# Tuning a nanobody against a Hirschia chalcone isomerase family protein

The surface this nanobody covers combines a helical face, some neighbouring strands and the loops around them. It belongs to a chalcone isomerase family protein from Hirschia, and the sequence may represent just one domain.

Target sequence: MFSSQIIFAISFLLLSPEAAAASEMTLQPVGKVKYSLGPFKLYTATLLAPNGVFSSDDTFDLELTYARNISAKKLANASIIEMARLNQKPESTFEPLRQPLVICFGDVNKGDQITGRKQDKNRAEFYRNGALNCEIDHPNFSENFFSIWLSPEGRYPKKTARLLGLN

Starting nanobody (VHH): QVQLQESGGGLVQAGGSLRLSCAASGRISSISRMGWYRQAPGKERELVATIYDNGITDYADSVRGRFTIARDNAKNTVYLQMNSLNPEDTAVYYCNAYLAPLGFPISDDYWGQGTQVTVSS

Predicted starting complex, target first:
Amino acid sequence: MFSSQIIFAISFLLLSPEAAAASEMTLQPVGKVKYSLGPFKLYTATLLAPNGVFSSDDTFDLELTYARNISAKKLANASIIEMARLNQKPESTFEPLRQPLVICFGDVNKGDQITGRKQDKNRAEFYRNGALNCEIDHPNFSENFFSIWLSPEGRYPKKTARLLGLN
Amino acid sequence: QVQLQESGGGLVQAGGSLRLSCAASGRISSISRMGWYRQAPGKERELVATIYDNGITDYADSVRGRFTIARDNAKNTVYLQMNSLNPEDTAVYYCNAYLAPLGFPISDDYWGQGTQVTVSS
């Protein structure tokens, strides 16, 4: 019953060979990095990009597989703090993003996967365990948010280099 | 497992100055942000000032120009120089520290026990 029909609903979007060819730019792994606080594993991040090569102008996925239970409020708060730090702006600048981030992350349990998909500099989609959960569309959101992991000025520049496929 | 030890509170006349200190100790590799919050009787706790490990600061409008926050990263210590104090600055002042990275489930924020600042007219 479930085998037949849901899998091919997406073929509607790829009806022509040219449309299929244009959408065959599938995201491929660029780098994978484990983030820890001392001996405590927090999550593993995997960056996926077209042809396995990162460009800030392209769409990409940042896939976080959590090793611990973390509340949505803590995830949103940490994101706002790091965005403020990286952009050298007050935390109040990013406060409008708090509730959207709470919704888009949700509480995570050990083993959960949250994937952020950058659509453009302003928009990102959030997937929980493969299912689309929400979207954030806010000026410069994707640039600010993904910089937490992808900026060389971030907290872990060697991990960023590895995530970007540079090591 | 971070402990915050505040000092420097007390009684001071209006127009005077105080310097608060807060030292962090325990199992820490780095502290992303340290800061001061205050709570006056009958009011909600409010931000006073924050400072990040890269030196970026933020101040509440009510204290901007009068208070200065600074940190010594080597000592994991934050200071609040409070000048031109007025009676409306009377409150319990709380030190706050936030550790990175994202999502550490047992330490979102750490808080001190608070130090009383009383400004008499």

Every structure here is computed, and every gain, loss or tie is an estimate rather than a measurement. Numbering runs sequentially along each chain, without an antibody numbering scheme. The starting nanobody is the first running best, although it has no reliably modelled position on the target.

## Positions across the three CDRs

The first design pairs N54E in CDR2 with D108R in CDR3, where neither original residue has assignable contacts. This variant is expected to leave the binder less able to bind the target. Its placement stays uncertain, so the structure cannot say which charge change matters.

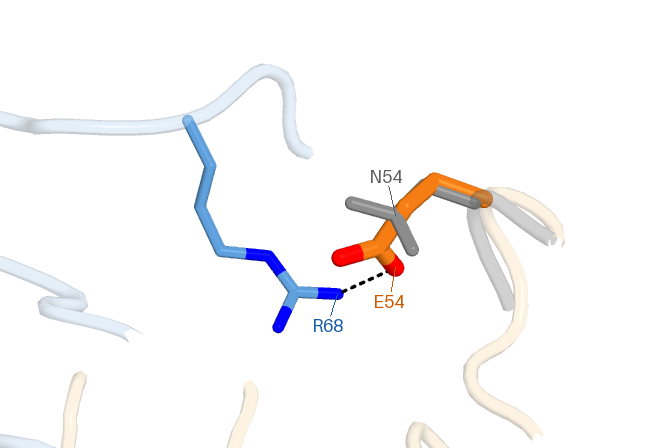
N54E near target Arg68, with the old binder laid onto the new pose; close-ups show old side chains in gray, new ones in orange and target residues in blue. Only one of the repeated predictions is pictured each time, with dashes for its possible hydrogen bonds; only those that persist from model to model count as bonds in the text.

Next, D108N alone replaces the binder's Asp108, still without a known partner, with its neutral amide. When it is applied, contact with the target should weaken. No dependable pose emerges. Both replacements of Asp108 remove a negative charge, which hints that the charge is useful.

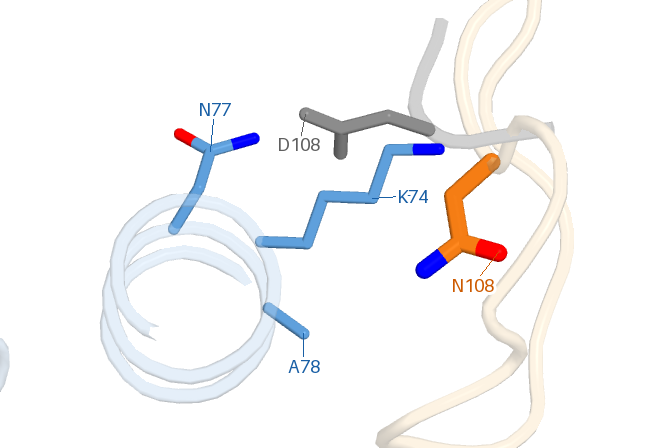
D108N with target Lys74, Asn77 and Ala78.

D53K reverses a charge in CDR2, at another aspartate whose contacts are unknown. The design is predicted to underperform the running best. It also fails to settle on the target, leaving no contacts to explain the loss.

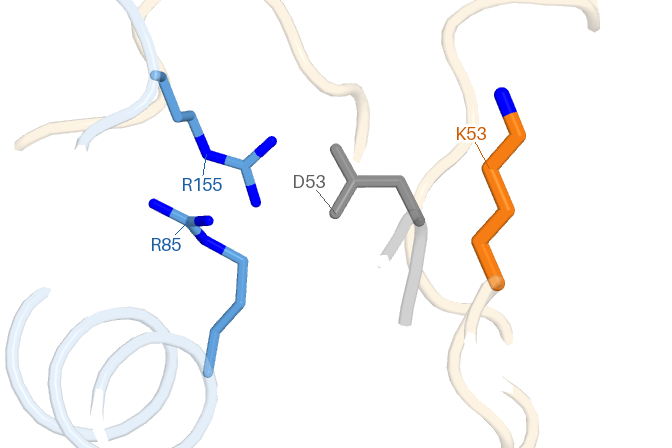
D53K with target Arg85 and Arg155.

S29A removes a hydroxyl in CDR1 while Y98E swaps a CDR3 ring for an acid, again with no established contacts. Together they are predicted to be detrimental to binding. The pose remains unresolved and the two effects cannot be separated, so the starting sequence stays.

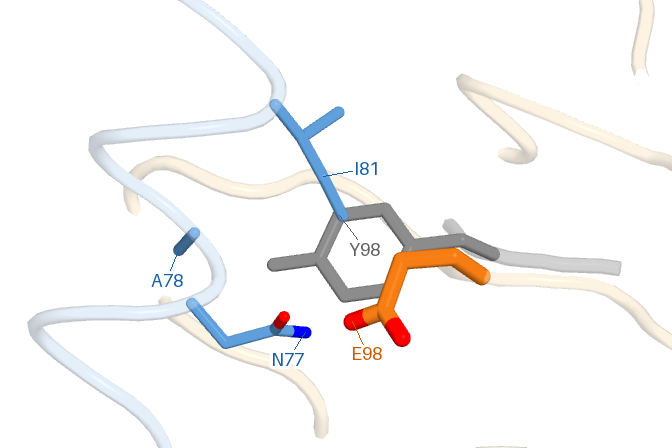
Y98E with target Asn77, Ala78 and Ile81.

## The middle of CDR3

P101F puts an aromatic ring in place of the binder's Pro101, which has no defined partner. Against the target, the computed result is a large gain in affinity. A credible pose appears, with Phe101 resting against target Tyr35, Leu42 and Tyr156. That aromatic, hydrophobic patch probably gives the ring a place to bury itself, and removing proline may also free the loop to fit. P101F is carried forward.

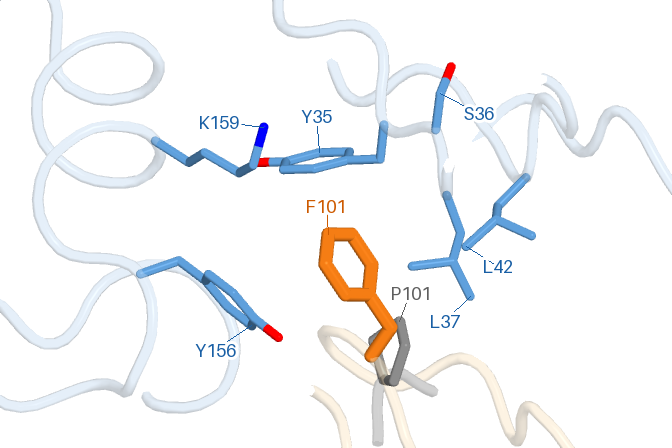
P101F among target residues including Tyr35, Leu42 and Tyr156.

On that background, P105M replaces a proline that sits against target Ile70, Lys74, Leu75 and Ala78. The variant is predicted to bind less well. Met105 reaches target Leu75 and Trp149 instead. Binder Ile106 picks up target Leu42, but binder Phe104 loses target Ile70 and binder Asn54 loses target Arg85. The long side chain seems to push its neighbours out of position.

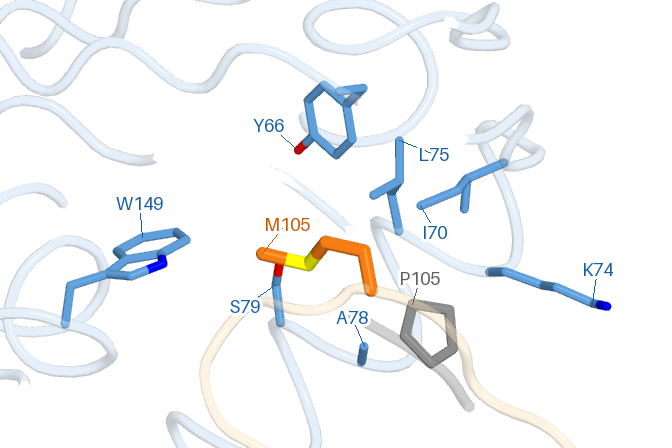
P105M with target Ile70, Lys74, Leu75, Ala78 and Trp149.

The next design combines Y98F, L102P and D108N. Binder Tyr98 lies on target Ala78 and Ile81, and binder Asp108 forms a salt bridge with target Lys74. Binder Leu102 touches target Tyr35 and Tyr156, with backbone hydrogen bonds to target Tyr43 and Trp149. With all three mutations, contact should weaken sharply. The model no longer places the binder reliably. Losing the salt bridge is a plausible contributor, given the earlier D108N result, but this design isolates nothing.

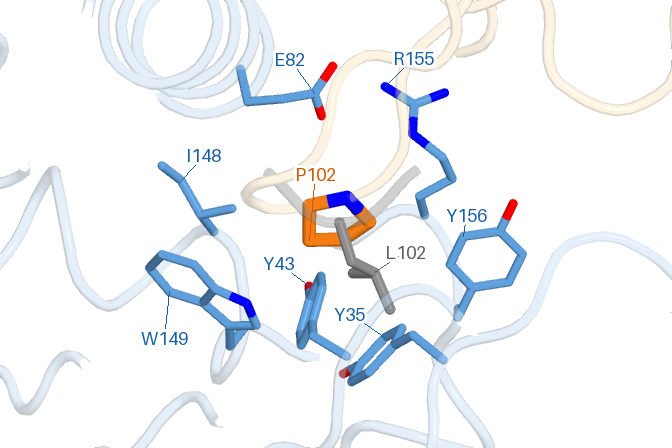
L102P with target Tyr35, Tyr43, Trp149 and Tyr156.

F104Y adds a hydroxyl to a ring nestled among target Leu42, Tyr43, Tyr66, Arg68 and Ile70. It is predicted to fall short of the running best. Tyr104 only grazes target Arg68, Ile70 and Lys74. The pocket probably lacks either room or a hydrogen-bond partner for the hydroxyl.

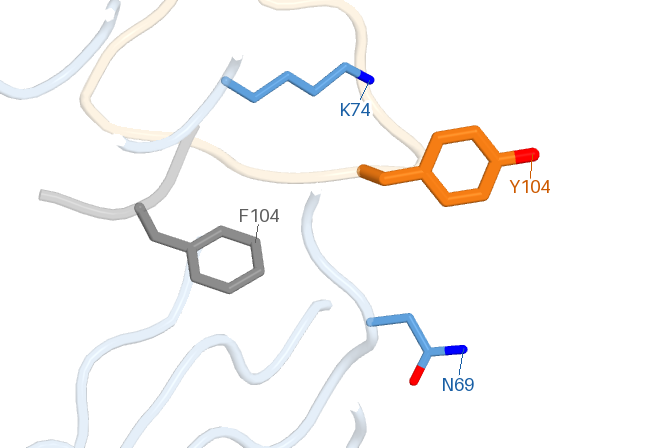
F104Y near target Asn69 and Lys74, with the old binder laid onto the new pose.

## CDR2 and the aromatic positions of CDR3

D58L changes a CDR2 aspartate that just brushes target Pro90, while F101S takes the ring away from target Tyr35, Leu42 and Tyr156. The pair is predicted to be highly detrimental to binding. The defined pose disappears. Removing the ring that first established it is the obvious suspect, although D58L may contribute.

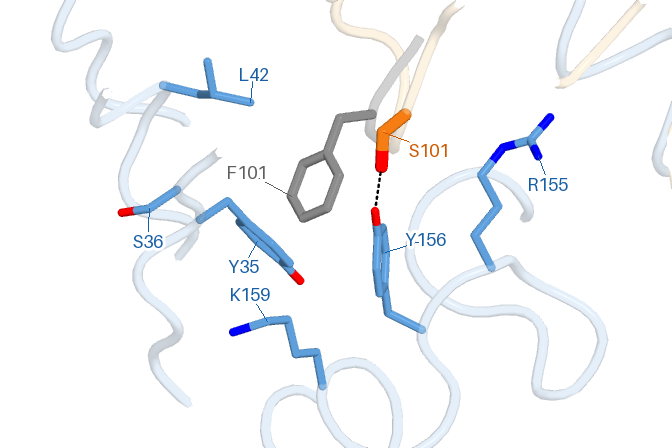
F101S with target Tyr35, Leu42, Arg155 and Tyr156.

Another design pairs F101S, at that same patch, with I56P, where the binder's isoleucine leans on target Gln88. The estimate is a loss in affinity. A pose survives and Pro56 still meets Gln88, but Ser101 only skims target Leu37, Leu42, Arg155 and Tyr156. Serine is likely too small and polar to cover this patch, though its partner mutation seems to influence how much is lost.

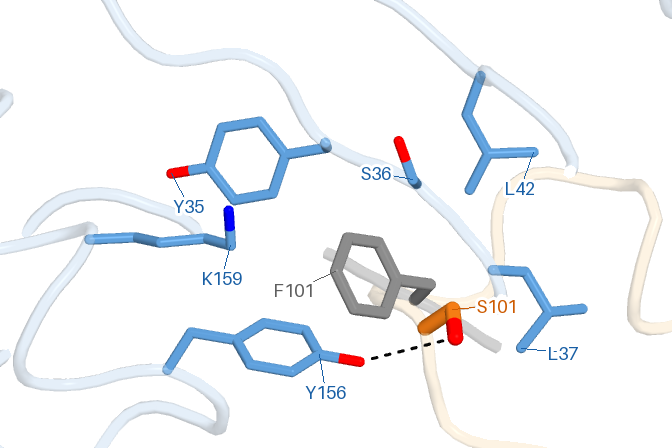
F101S with target Tyr35, Leu37, Leu42 and Tyr156.

Y98F alone removes the hydroxyl from the ring lying on target Ala78 and Ile81. This variant is expected to leave the binder far less able to bind. Phe98 keeps both contacts, but the interface shifts elsewhere. Binder Leu102 loses its hydrogen bond to target Trp149, binder Phe104 leaves target Ile70, and binder Asn54 leaves target Arg85. New contacts, including a hydrogen bond from binder Ser32 to target Glu82, apparently do not compensate. The local packing does not explain so large a drop.

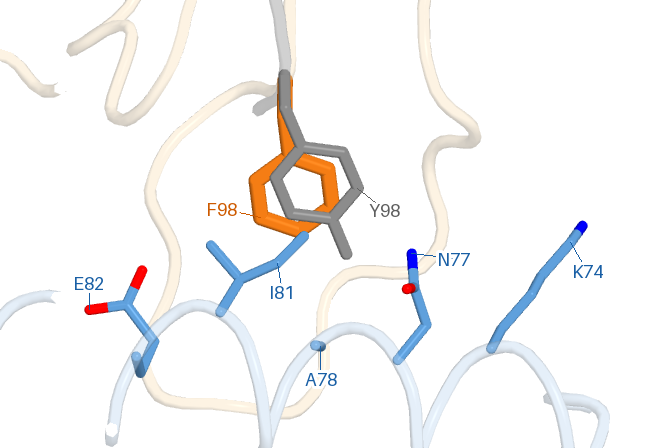
Y98F with target Asn77, Ala78, Ile81 and Glu82.

F104V shrinks the side chain held by target Leu42, Tyr43, Tyr66, Arg68 and Ile70. With this mutation, contact should weaken. Val104 retains Tyr43, Tyr66 and Ile70 but misses the other two, and binder Arg33 loses its packing against target Ile81 and Glu91. Together with the tyrosine result, this suggests a pocket that wants a full-sized, nonpolar ring. The running best still carries only P101F.

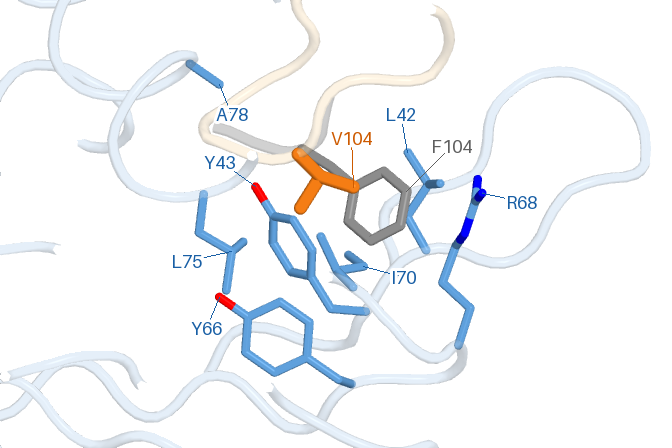
F104V with target Leu42, Tyr43, Tyr66, Arg68 and Ile70.

## The CDR3 turn

Now I31F, L102P and P105A come together. Binder Ile31 has no lasting target contact. Binder Leu102 meets target Tyr35 and Tyr156 and hydrogen-bonds to target Tyr43 and Trp149, while binder Pro105 touches target Ile70, Lys74, Leu75 and Ala78. The design is predicted to outperform the running best, and all three mutations are kept.

Phe31 makes no lasting contact either. Pro102 preserves its predecessor's contacts except the Trp149 bond, Ala105 touches only target Lys74, and binder Tyr98 loses target Ala78. The addition is a backbone hydrogen bond from binder Gly103 to target Tyr66. Moving the proline along the loop may favor a better-fitting turn, though no single mutation can take the credit.

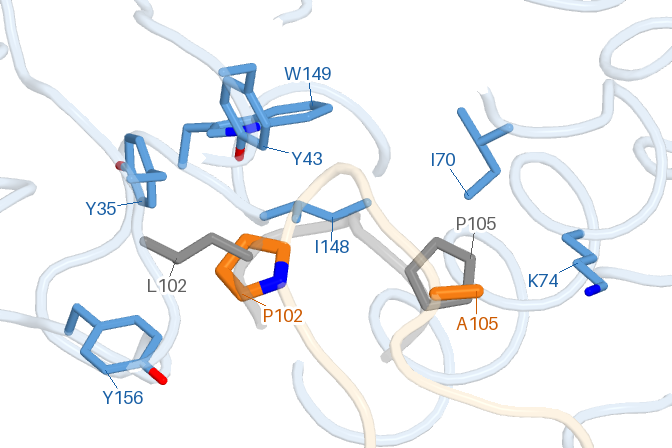
L102P and P105A with target Tyr35, Tyr43, Lys74 and Tyr156.

A100R, F101V and F104V follow. Binder Ala100 sits against target Glu82, Phe101 covers target Tyr35, Leu42 and Tyr156, and Phe104 contacts target Leu42, Tyr66, Arg68 and Ile70. The set is predicted to be very damaging to binding.

Arg100 ends up beside target Arg155, bringing two positive charges together, and Val101 scarcely reaches the target. Val104 makes backbone hydrogen bonds to target Tyr43 and Tyr66 and moves toward the target's Leu75, Ser79, Phe105, Ile148 and Trp149, while binder Gly103 loses its hydrogen bond. Repulsion and the loss of both rings could each outweigh those new contacts.

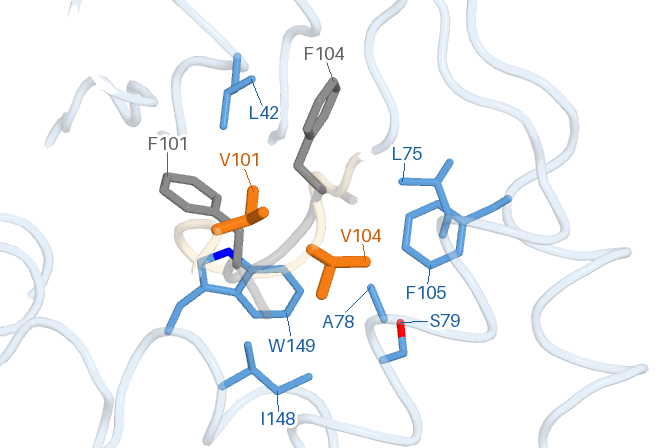
F104V and F101V with target residues including Leu42, Leu75, Ile148 and Trp149.

## The helical face and its adjoining loop

Y52V and Y98F remove two binder tyrosines. Tyr52 rests on target Arg85 and hydrogen-bonds to target Glu91, while Tyr98 now touches only target Ile81. The computed result is a large gain in affinity, making this the running best.

Val52 keeps the Arg85 contact, and Phe98 spreads across target Asn77, Ala78 and Ile81. Binder Arg33 gains a hydrogen bond to target Asn77, and binder Asp58 bonds to the side chain and backbone of target Ser92, although binder Asp53 loses its salt bridge to target Arg85. The smaller valine may let CDR2 settle differently. Since Y98F alone fares badly on the earlier background, its effect seems to depend on Val52, the altered CDR3 turn, or both.

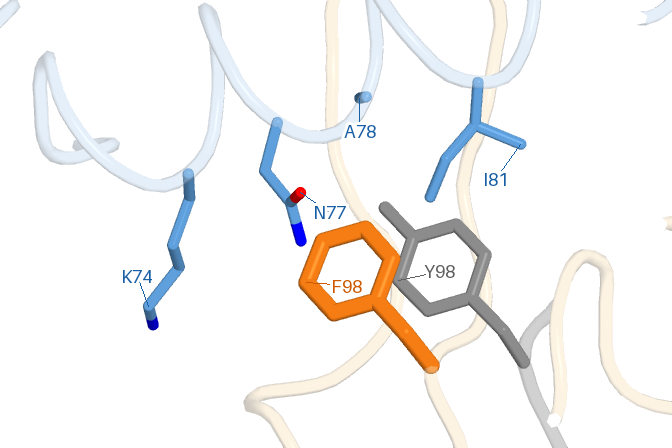
Y98F with target Lys74, Asn77, Ala78 and Ile81.

I56L and F98S alter binder residues that lie, respectively, on target Gln88 and Lys89 and on target Asn77, Ala78 and Ile81. The variant is predicted to bind much less well. Leu56 keeps both contacts, but Ser98 hardly reaches the helix and binder Arg33 loses its bond to target Asn77. The missing ring is the likelier cause, and the return of the salt bridge between binder Asp53 and target Arg85 does not make up for it.

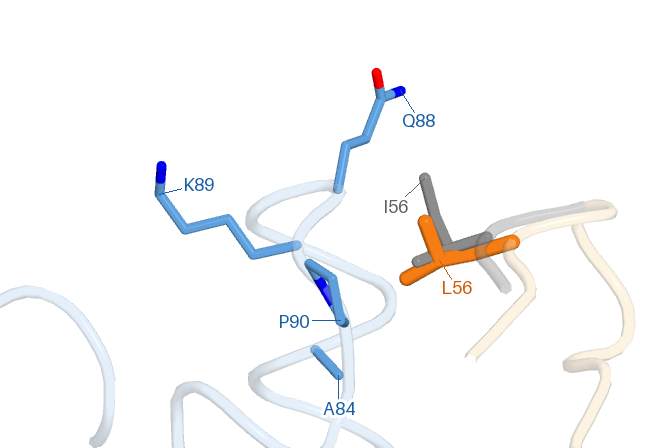
I56L with target Ala84, Gln88, Lys89 and Pro90.

T50I replaces a CDR2 threonine that lightly touches target Glu91. When it is applied, contact with the target should weaken. Ile50 presses against Glu91, while binder Arg33 loses its packing there. Despite a few gains elsewhere, including the same returning salt bridge, a hydrophobic group crowding this acid is probably a poor exchange for the arginine's contact.

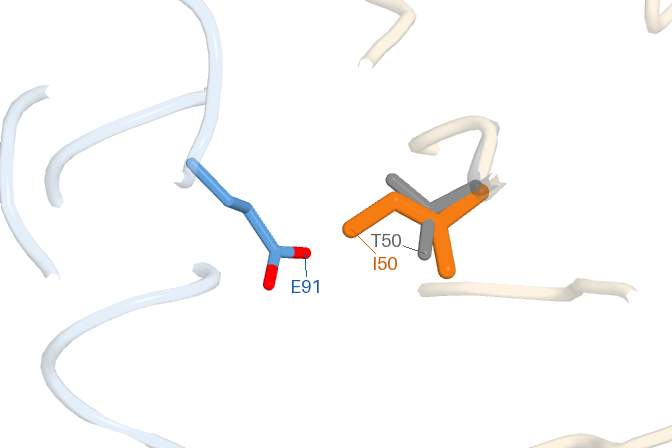
T50I beside target Glu91.

A100G removes the binder's methyl group from beside target Ala78 and Glu82. The design is predicted to roughly match the running best, which stays in place. Gly100 makes only faint contact with those residues. Binder Phe101 loses target Tyr35 and binder Arg33 loses its bond to target Asn77, while binder Val52 gains target Ile81 and binder Asp53 regains target Arg85. These and other small shifts appear to cancel out.

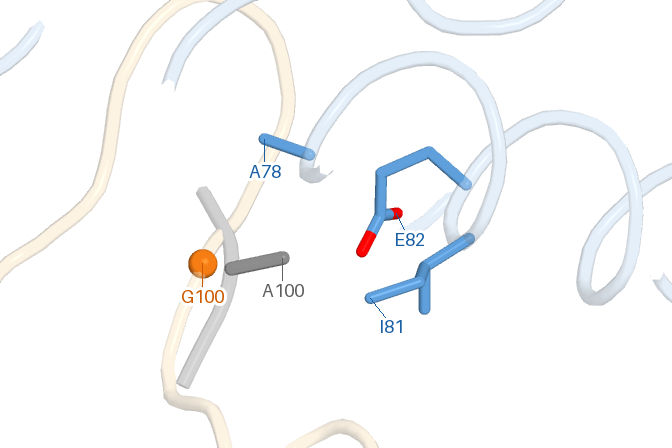
A100G with target Ala78, Ile81 and Glu82.

## What the target wants from a binder

The best design overall carries I31F, Y52V, Y98F, P101F, L102P and P105A. It has a confidently modelled interface and is predicted to bind far better than the starting nanobody.

Final sequence: QVQLQESGGGLVQAGGSLRLSCAASGRISSFSRMGWYRQAPGKERELVATIVDNGITDYADSVRGRFTIARDNAKNTVYLQMNSLNPEDTAVYYCNAFLAFPGFAISDDYWGQGTQVTVSS

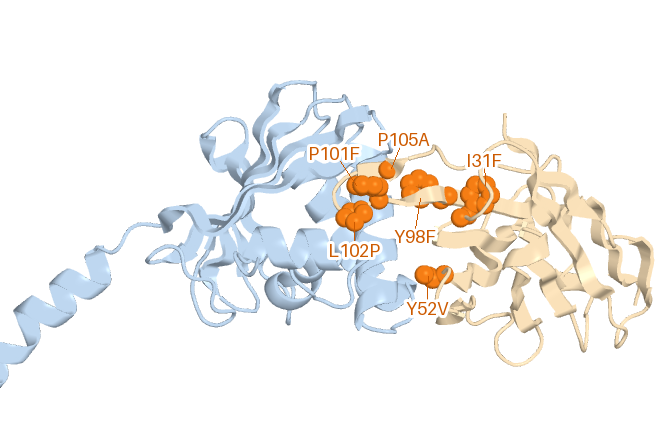
The final complex, with the target in pale blue, the binder in pale orange and side chains that differ from the start as orange spheres.

The predictions favor an interface built on three CDR3 rings. Binder Phe101, the only improvement isolated by a single mutation, covers target Tyr35, Leu42 and Tyr156. Binder Phe104 fills the pocket at target Leu42, Tyr66, Arg68 and Ile70, where tyrosine and valine both do worse. Binder position 98 needs a ring against the helix at target Ile81, with phenylalanine favored only in combination with other changes.

Around the rings, the models favor small residues at binder positions 100 and 105, and a Pro102–Gly103 turn whose backbone bonds to target Tyr43 and Tyr66. Val52 against target Arg85 is part of the preferred CDR2. The polar contacts worth preserving are binder Asp108 with target Lys74, Asp53 with target Arg155, Asp58 with target Ser92, and Arg33 with target Asn77 and Glu91.

The predictions argue against shrinking the rings, removing the negative charge at binder position 53 or 108, placing a long side chain at 105, or crowding target Glu91 with isoleucine at 50. Arginine at binder position 100 also looks risky, since it meets the like charge of target Arg155.